# Fitting a minibinder to xanthine dehydrogenase family protein subunit M

A site that mixes nonpolar side chains, charged groups and exposed backbone poses a chemical problem: a binder gains by covering the nonpolar surface, but pays for polar groups it buries without a partner. The target here, xanthine dehydrogenase family protein subunit M from Streptomycetaceae, presents such a site to a helical minibinder of 91 residues. All structures are predicted, and each outcome comes from comparing computed interfaces, not from measurement.

Target sequence: MRSFTYERATDPAQAVALLGHHPSARFLGGGTNLVDLMKLGVETPGHLVDIARLPLDRVEESADGGLLIGATVRNSDLAADPAVRTRFPVLSQALLAGASGQLRNSATTGGNLLQRTRCPYFQDITKPCNKRRPGSGCPAREGAHRDLAVLGHSESCVATHPSDMAVALAALGADVLLLGPDGERTVPLTGFHRLPGDAPEKDTVLLPGELVTGVRLPASAAGLPSAYRKARDRASYAFALASAAVVLDVRDGVVRDVRLAFGGLAHKPWRATTAEAALRGGPATAAAFGHAVETELAAARPLRDNGFKVPMARNLAVRLLTELADPDASALDHTDPRRGDR

Starting binder: GMSKFEKTKEKAKKFFKKNKNEENLKSVEKADSFFELQIAALMMMGQLIDNAKKYKKEKDKEEDKKLIIKVYKLVEPKDEAEFLEKKLLAH

This is the structural model for those sequences.
Amino acid sequence: MRSFTYERATDPAQAVALLGHHPSARFLGGGTNLVDLMKLGVETPGHLVDIARLPLDRVEESADGGLLIGATVRNSDLAADPAVRTRFPVLSQALLAGASGQLRNSATTGGNLLQRTRCPYFQDITKPCNKRRPGSGCPAREGAHRDLAVLGHSESCVATHPSDMAVALAALGADVLLLGPDGERTVPLTGFHRLPGDAPEKDTVLLPGELVTGVRLPASAAGLPSAYRKARDRASYAFALASAAVVLDVRDGVVRDVRLAFGGLAHKPWRATTAEAALRGGPATAAAFGHAVETELAAARPLRDNGFKVPMARNLAVRLLTELADPDASALDHTDPRRGDR
Amino acid sequence: GMSKFEKTKEKAKKFFKKNKNEENLKSVEKADSFFELQIAALMMMGQLIDNAKKYKKEKDKEEDKKLIIKVYKLVEPKDEAEFLEKKLLAH
């Protein structure tokens, strides 16, 4: 922590201008993650531009049936939003799965997207970390990595991205809306977060001075069956080691549309395009789901202690796909009193 | 009766006024949420940490550390304040 100054922005264009005036400035959007990183000494901004009060706090339905979510919409308000709950249930479920009610009340949609890894080496400024200090090393590769990446990691970094919301947005095919000094741009959510490569310090494709102004959900995902689930570790009450977001449209036993993203397995939300391609036009059966997901996860490169995450993620995704393909059987399982009375 | 937020805000105002910190007092006066009160406290902590790097006397460091702990106990949960206390003692 060092000395810093603080001011509120009154509109998005002013916020971008204010950030450009202060070398080391950061946007503050209700930002429990940025503040936590400041307390740890991981982030040391000299100036904060508070964007929490910008007029980006609405959830609006588009004429085509999509959804526009402003960057300052609180996670709790988004999770409770009637359109989100009824038309995009995977998003509501992901928001409710990810944090306590108190954190959801303060965290914003934009701030949630920009959360940084919870890797213990990243959070400890006394340890080397290529993400925090490029070239210093990645002790997690040979150290404590049980909770860390099995997909798409590099020699430089094995961190995972912590956002449950981002996994749901990746499955929904969301866009991220940006405003920078050079104007507006839109980035697909699946292209917004980065794999680490040899530049793990860059979590996203944000250009310098860019503000996240919102997220757009496509009409094509609206109203389809969807769900989000975390895999629990019996040794850890609070932390999911893997998660899955699924959108599934089955007609006459055939997969018409499928969208699958994994959380907790990679440096970014992992959109499972190989599994999706294998499933479209085929049977909506547990065996087909199993084979498709196994094909996707064949790309996994487990570390010494985290190989268990691969079958955990497979079983999580297959169970979720199977339940969505047969919702009447799943509803009976959740409501069966014999299952609860043991 | 005053809300929990309003009670906390008044305590913070008295604290920063007693410690003659005009910039942080202005920030507290403008605050409309617990989060904004926390930001004012963090601004003060950053100033005190930077000042502590410049002190030549251990007594002056210890007084600033005590003040930082009091500020955190005012606006943070006890376990967060204890964590930051340990971090300050490491420096």

At the start, the binder's helix 3 lays F35, I39, L42 and M43 across target M1, F4, Y6, L28 and V35. Binder D32 and E36 form salt bridges with target arginines, while later parts of the binder meet target K39 and L40. Each mutant is built on the best design so far, the incumbent, and compared with it. Substitutions always refer to the binder.

Mutant 1. F35I with L84G leaves the modelled interaction about as strong as before. Binder F35 rests on target L28, G30 and V35, whereas the smaller isoleucine meets target G31 and V35. Glycine gives up the contact between binder L84 and target K39. The binder shifts, bringing its I39 against target F4 but losing other contacts, including the backbone hydrogen bond from its G46 to target S3. The new packing may offset these losses, and the starting design remains the incumbent.

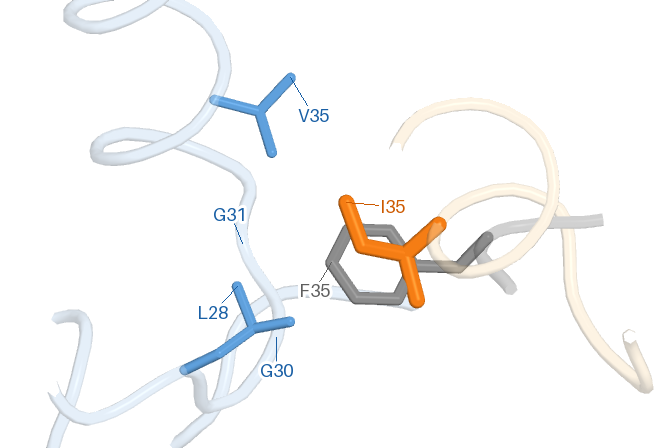
F35I beside target L28, G30, G31 and V35, with the old side chain gray, the new one orange and target residues blue. Only one of the repeated predictions is pictured each time, with dashes for its possible hydrogen bonds; some don't hold up in repeat predictions, and the text doesn't count them.

Mutant 2. With E80S and K87I, the modelled interaction is essentially unchanged. Serine removes a negative charge close to target D36 and only grazes target K39. Isoleucine keeps the lysine's contact with target L40 and also lies against K39. Less repulsion and more packing sound helpful, so the contacts do not explain the lack of gain. Neither substitution is kept.

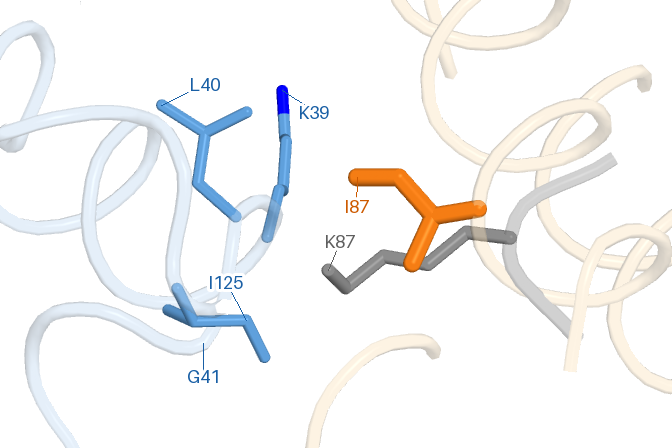
K87I with target K39, L40, G41 and I125.

Mutant 3. A31V and G46K make the modelled interaction far weaker, and the binder can no longer be placed reliably. In the incumbent, binder A31 only brushes target R8, but G46 approaches target S3 closely enough for their backbones to hydrogen-bond. Glycine's side chain is just a hydrogen, so a lysine probably crowds this spot, although the valine could also contribute. The pair is dropped.

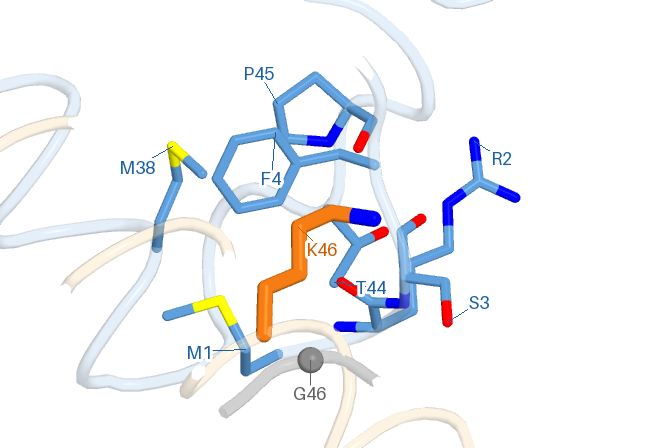
G46K laid onto the earlier design's pose, near target M1, R2, S3 and F4.

Mutant 4. Combining D32W and D50Y gives a much weaker modelled interaction, with no dependable binding arrangement. Binder D32 normally forms a salt bridge with target R53, and binder D50 hydrogen-bonds to both the backbone and side chain of target S3. Bulky aromatic rings remove both carboxylates and may fit these polar sites poorly. Either substitution could be responsible, and the incumbent stands.

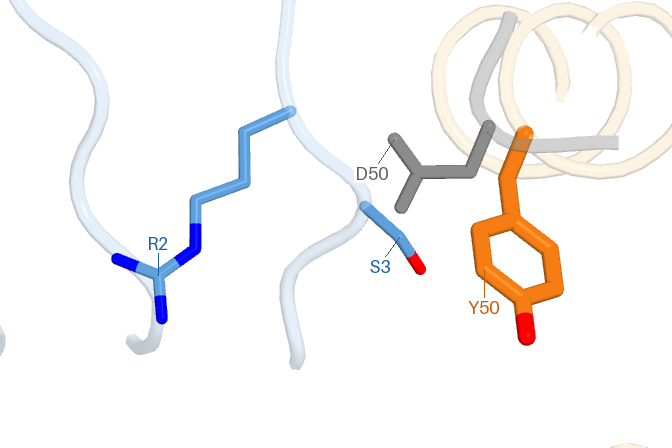
D50Y next to target R2 and S3.

Mutant 5. Q47H and K54N together make the modelled interaction stronger. Histidine, like the glutamine before it, scarcely reaches target S3, and binder position 54 has no lasting target contact in either form. Elsewhere, binder E36 gains a hydrogen bond to target Y6, while binder L42 loses its contact with target V35. A small adjustment of helix 3 is possible, but the substituted residues' own contacts do not explain the gain. This mutant becomes the incumbent.

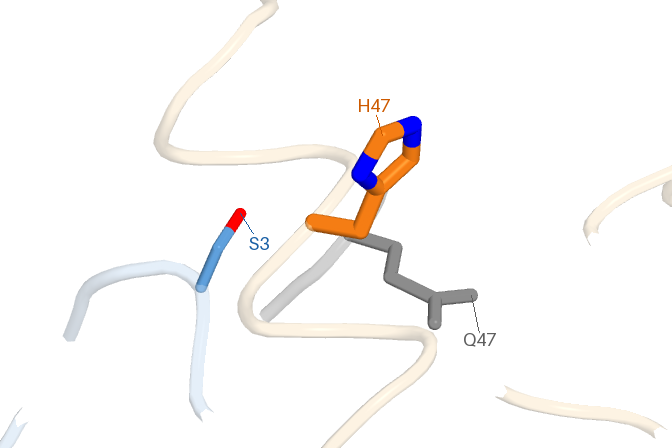
Q47H alongside target S3.

Mutant 6. After E36D and L42K, the modelled interaction is far weaker, and the binder's placement becomes uncertain. Binder E36 reaches target R8 and R53 through salt bridges and Y6 through a hydrogen bond; aspartate keeps the charge but is one methylene shorter. Binder L42 sits against target M1, F4 and K39, where lysine would put a positive charge beside nonpolar groups and another lysine. Lost reach and misplaced charge are both plausible causes, and neither substitution goes forward.

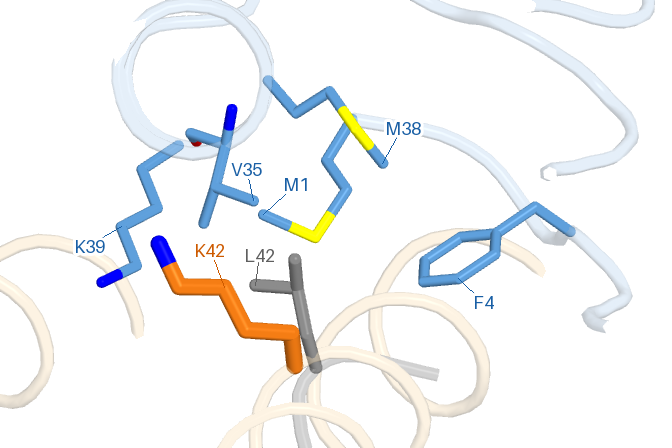
L42K superimposed on the earlier design's pose, with target M1, F4, V35, M38 and K39.

Mutant 7. L42F paired with K87R weakens the modelled interaction. Phenylalanine keeps the leucine's contacts and extends to target V35 and M38. Binder K87 lies against target K39 in this incumbent, and its arginine replacement hydrogen-bonds to the backbone of target K39 and L40. Added contacts need not mean a better fit: the ring may be too bulky, though the contacts alone do not show this. The incumbent is retained.

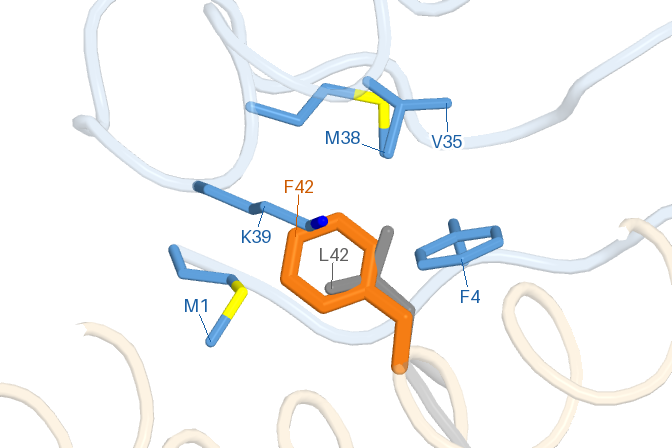
L42F among target M1, F4, V35, M38 and K39.

Mutant 8. With L42Y and D50E, the modelled interaction gets much weaker. Tyrosine adds packing on target V35 and a hydrogen bond to target K39. Glutamate still hydrogen-bonds to target S3 but loses the aspartate's contact with target R2. Although binder F35 picks up target G31, the hydrogen bonds from binder E36 to target Y6 and from binder G46 to target S3 disappear, as does binder I49's contact with target M1. The larger side chains may unseat helix 3, and both are discarded.

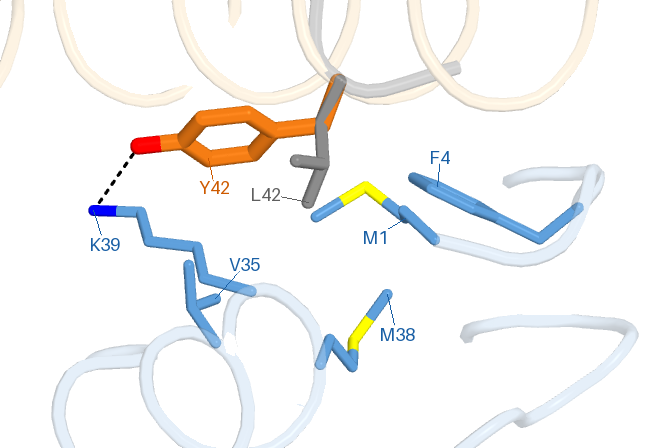
L42Y with target M1, F4, V35, M38 and K39.

Mutant 9. L42F, now with K87I, leaves the modelled interaction far weaker. The ring again adds target V35 and M38 to the leucine's contacts, but isoleucine only skims target K39, and binder E36 loses its hydrogen bond to target Y6. This design differs from mutant 7 only at binder position 87, so the arginine's hydrogen bonds may have softened the loss there. Since K87I is tolerated in mutant 2, suspicion also falls on the phenylalanine. The incumbent stays.

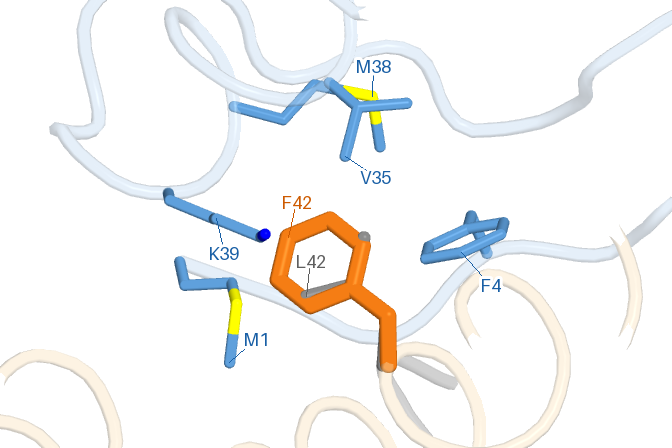
L42F in this mutant, beside target M1, F4, V35, M38 and K39.

Mutant 10. K30E and G46K weaken the modelled interaction greatly, leaving no trustworthy placement. Binder K30 hydrogen-bonds to target R8 through its backbone, which glutamate could in principle also do. G46K again puts a long side chain where the binder draws close to target S3. As the substitution shared with mutant 3, it is the likelier cause, though it is never tested alone. Both are set aside.

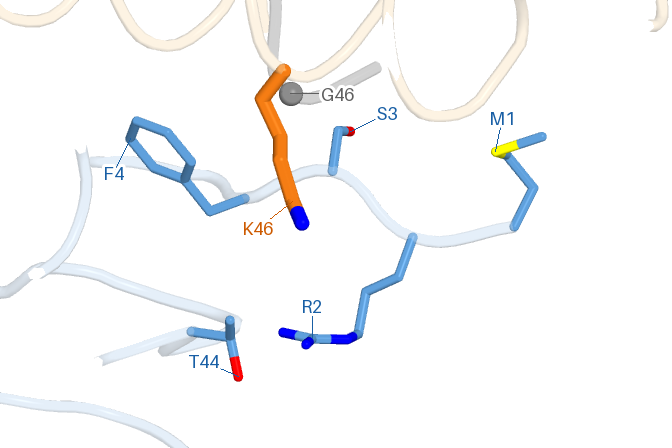
G46K near target M1, R2, S3, F4 and T44.

Mutant 11. S33R, F35V and L84R produce no appreciable change in the modelled interaction. Where serine hardly meets target R53, binder R33 forms a salt bridge with target D50, hydrogen-bonds to the backbone of target G29 and rests on target A52. However, it also approaches the positive charges of target R53 and R74. Valine keeps only glancing remnants of the phenylalanine's packing, and binder position 84 leaves target K39. The binder shifts, its S27 taking over from K30 and D32 at target R8. Gains and losses seem to cancel, so the incumbent holds.

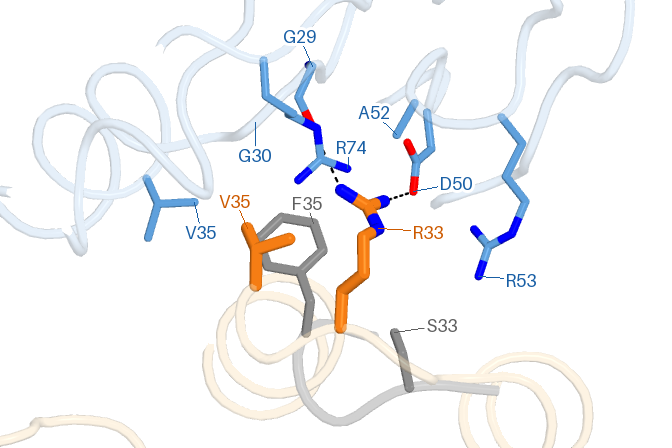
S33R and F35V with target G29, G30, V35, D50, A52, R53 and R74.

Mutant 12. With E62K and Y72L, the modelled interaction gets stronger. Both positions lie in binder helix 4, and neither holds a steady target contact before or after; binder Y72 touches target K39 in the starting design but no longer does so consistently in the incumbent. The contacts offer no explanation, although an effect on the binder's own packing or charge balance is conceivable. Both substitutions pass into the new incumbent.

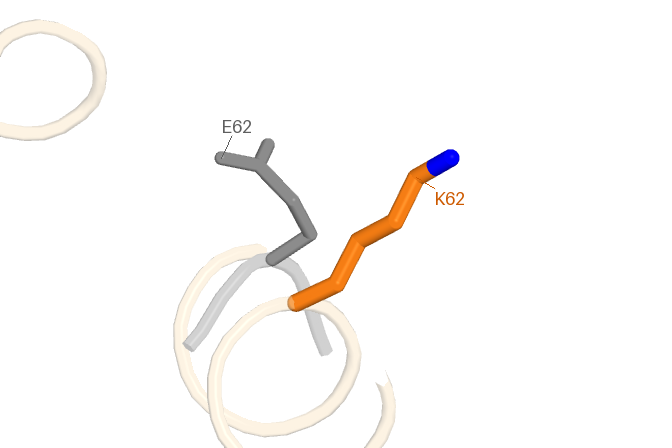
E62K, with no target residue near enough to be drawn.

Mutant 13. K11L, L74M and E76Y strengthen the modelled interaction. The first two, in binder helices 1 and 4, have no persistent target contact in either form. At binder loop position 76, a salt bridge with target K39 gives way to tyrosine packing, a reminder that lysine offers a hydrocarbon stem as well as a charge. Binder helix 2 also engages: its E23 rests on target T5, and its N24 and S27 hydrogen-bond to the backbone of target F4 and Y6, respectively. Binder E36 moves clear of the like-charged target D50, while binder F35 loses target G30 and V35. The broader interface may explain the gain, but no single substitution can be credited. All three are carried forward.

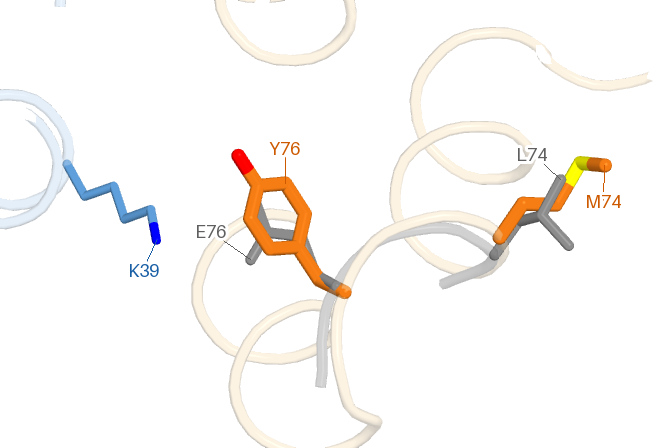
E76Y and L74M shown with target K39.

Mutant 14. S27K plus G46D yields a far weaker modelled interaction and no reliable pose. Lysine removes the small hydroxyl side chain with which binder S27 reaches the backbone of target Y6. Aspartate adds bulk at the binder's close approach to target S3. Opposite charges at binder position 46 now accompany the same result, suggesting a shortage of room, although S27K may share the blame. Neither is kept.

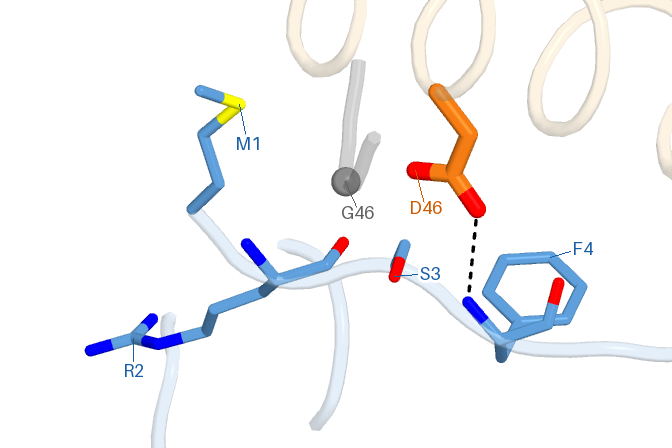
G46D beside target M1, R2, S3 and F4.

The best design overall is mutant 13, which carries K11L, Q47H, K54N, E62K, Y72L, L74M and E76Y. Its modelled interaction is far stronger than the starting design's, and its interface is predicted with confidence.

Final binder: GMSKFEKTKELAKKFFKKNKNEENLKSVEKADSFFELQIAALMMMGHLIDNAKNYKKEKDKKEDKKLIIKVLKMVYPKDEAEFLEKKLLAH

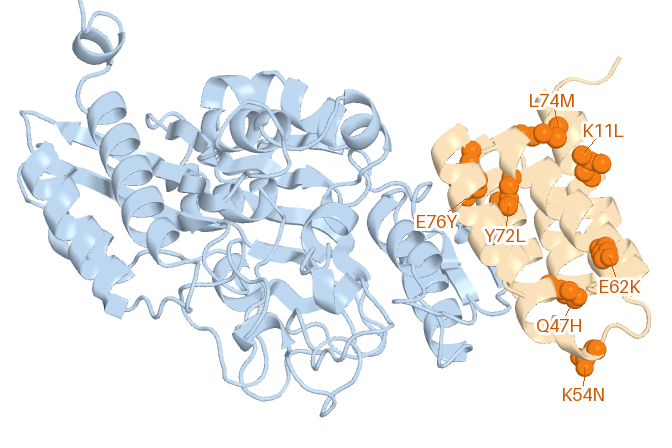
The whole final complex, with the target pale blue, the binder pale orange and side chains that differ from the start as orange spheres.

For this target, the predictions favor a nonpolar helix face, with binder I39, L42, M43 and I49 covering target M1, F4, Y6 and L28. Binder F35 also touches target L28, but smaller nonpolar residues there are tolerated in the combinations tried. Around that face, the favored design keeps acidic D32 and E36 against target R8 and R53, and its G46 and D50 against the backbone of target S3. Small polar binder residues, N24 and S27, hydrogen-bond to nearby target backbone, while binder Y76, F83 and L84 pack around target K39 and binder E80 pairs with its charge.

The predictions disfavor replacing binder G46 with a charged residue, putting lysine or an aromatic ring at L42, and changing the length or character of the binder's D32, E36 and D50, though each warning rests on substitutions made in combination. They also favor exploring beyond the contact surface, since every improved mutant includes a substitution with no steady target contact.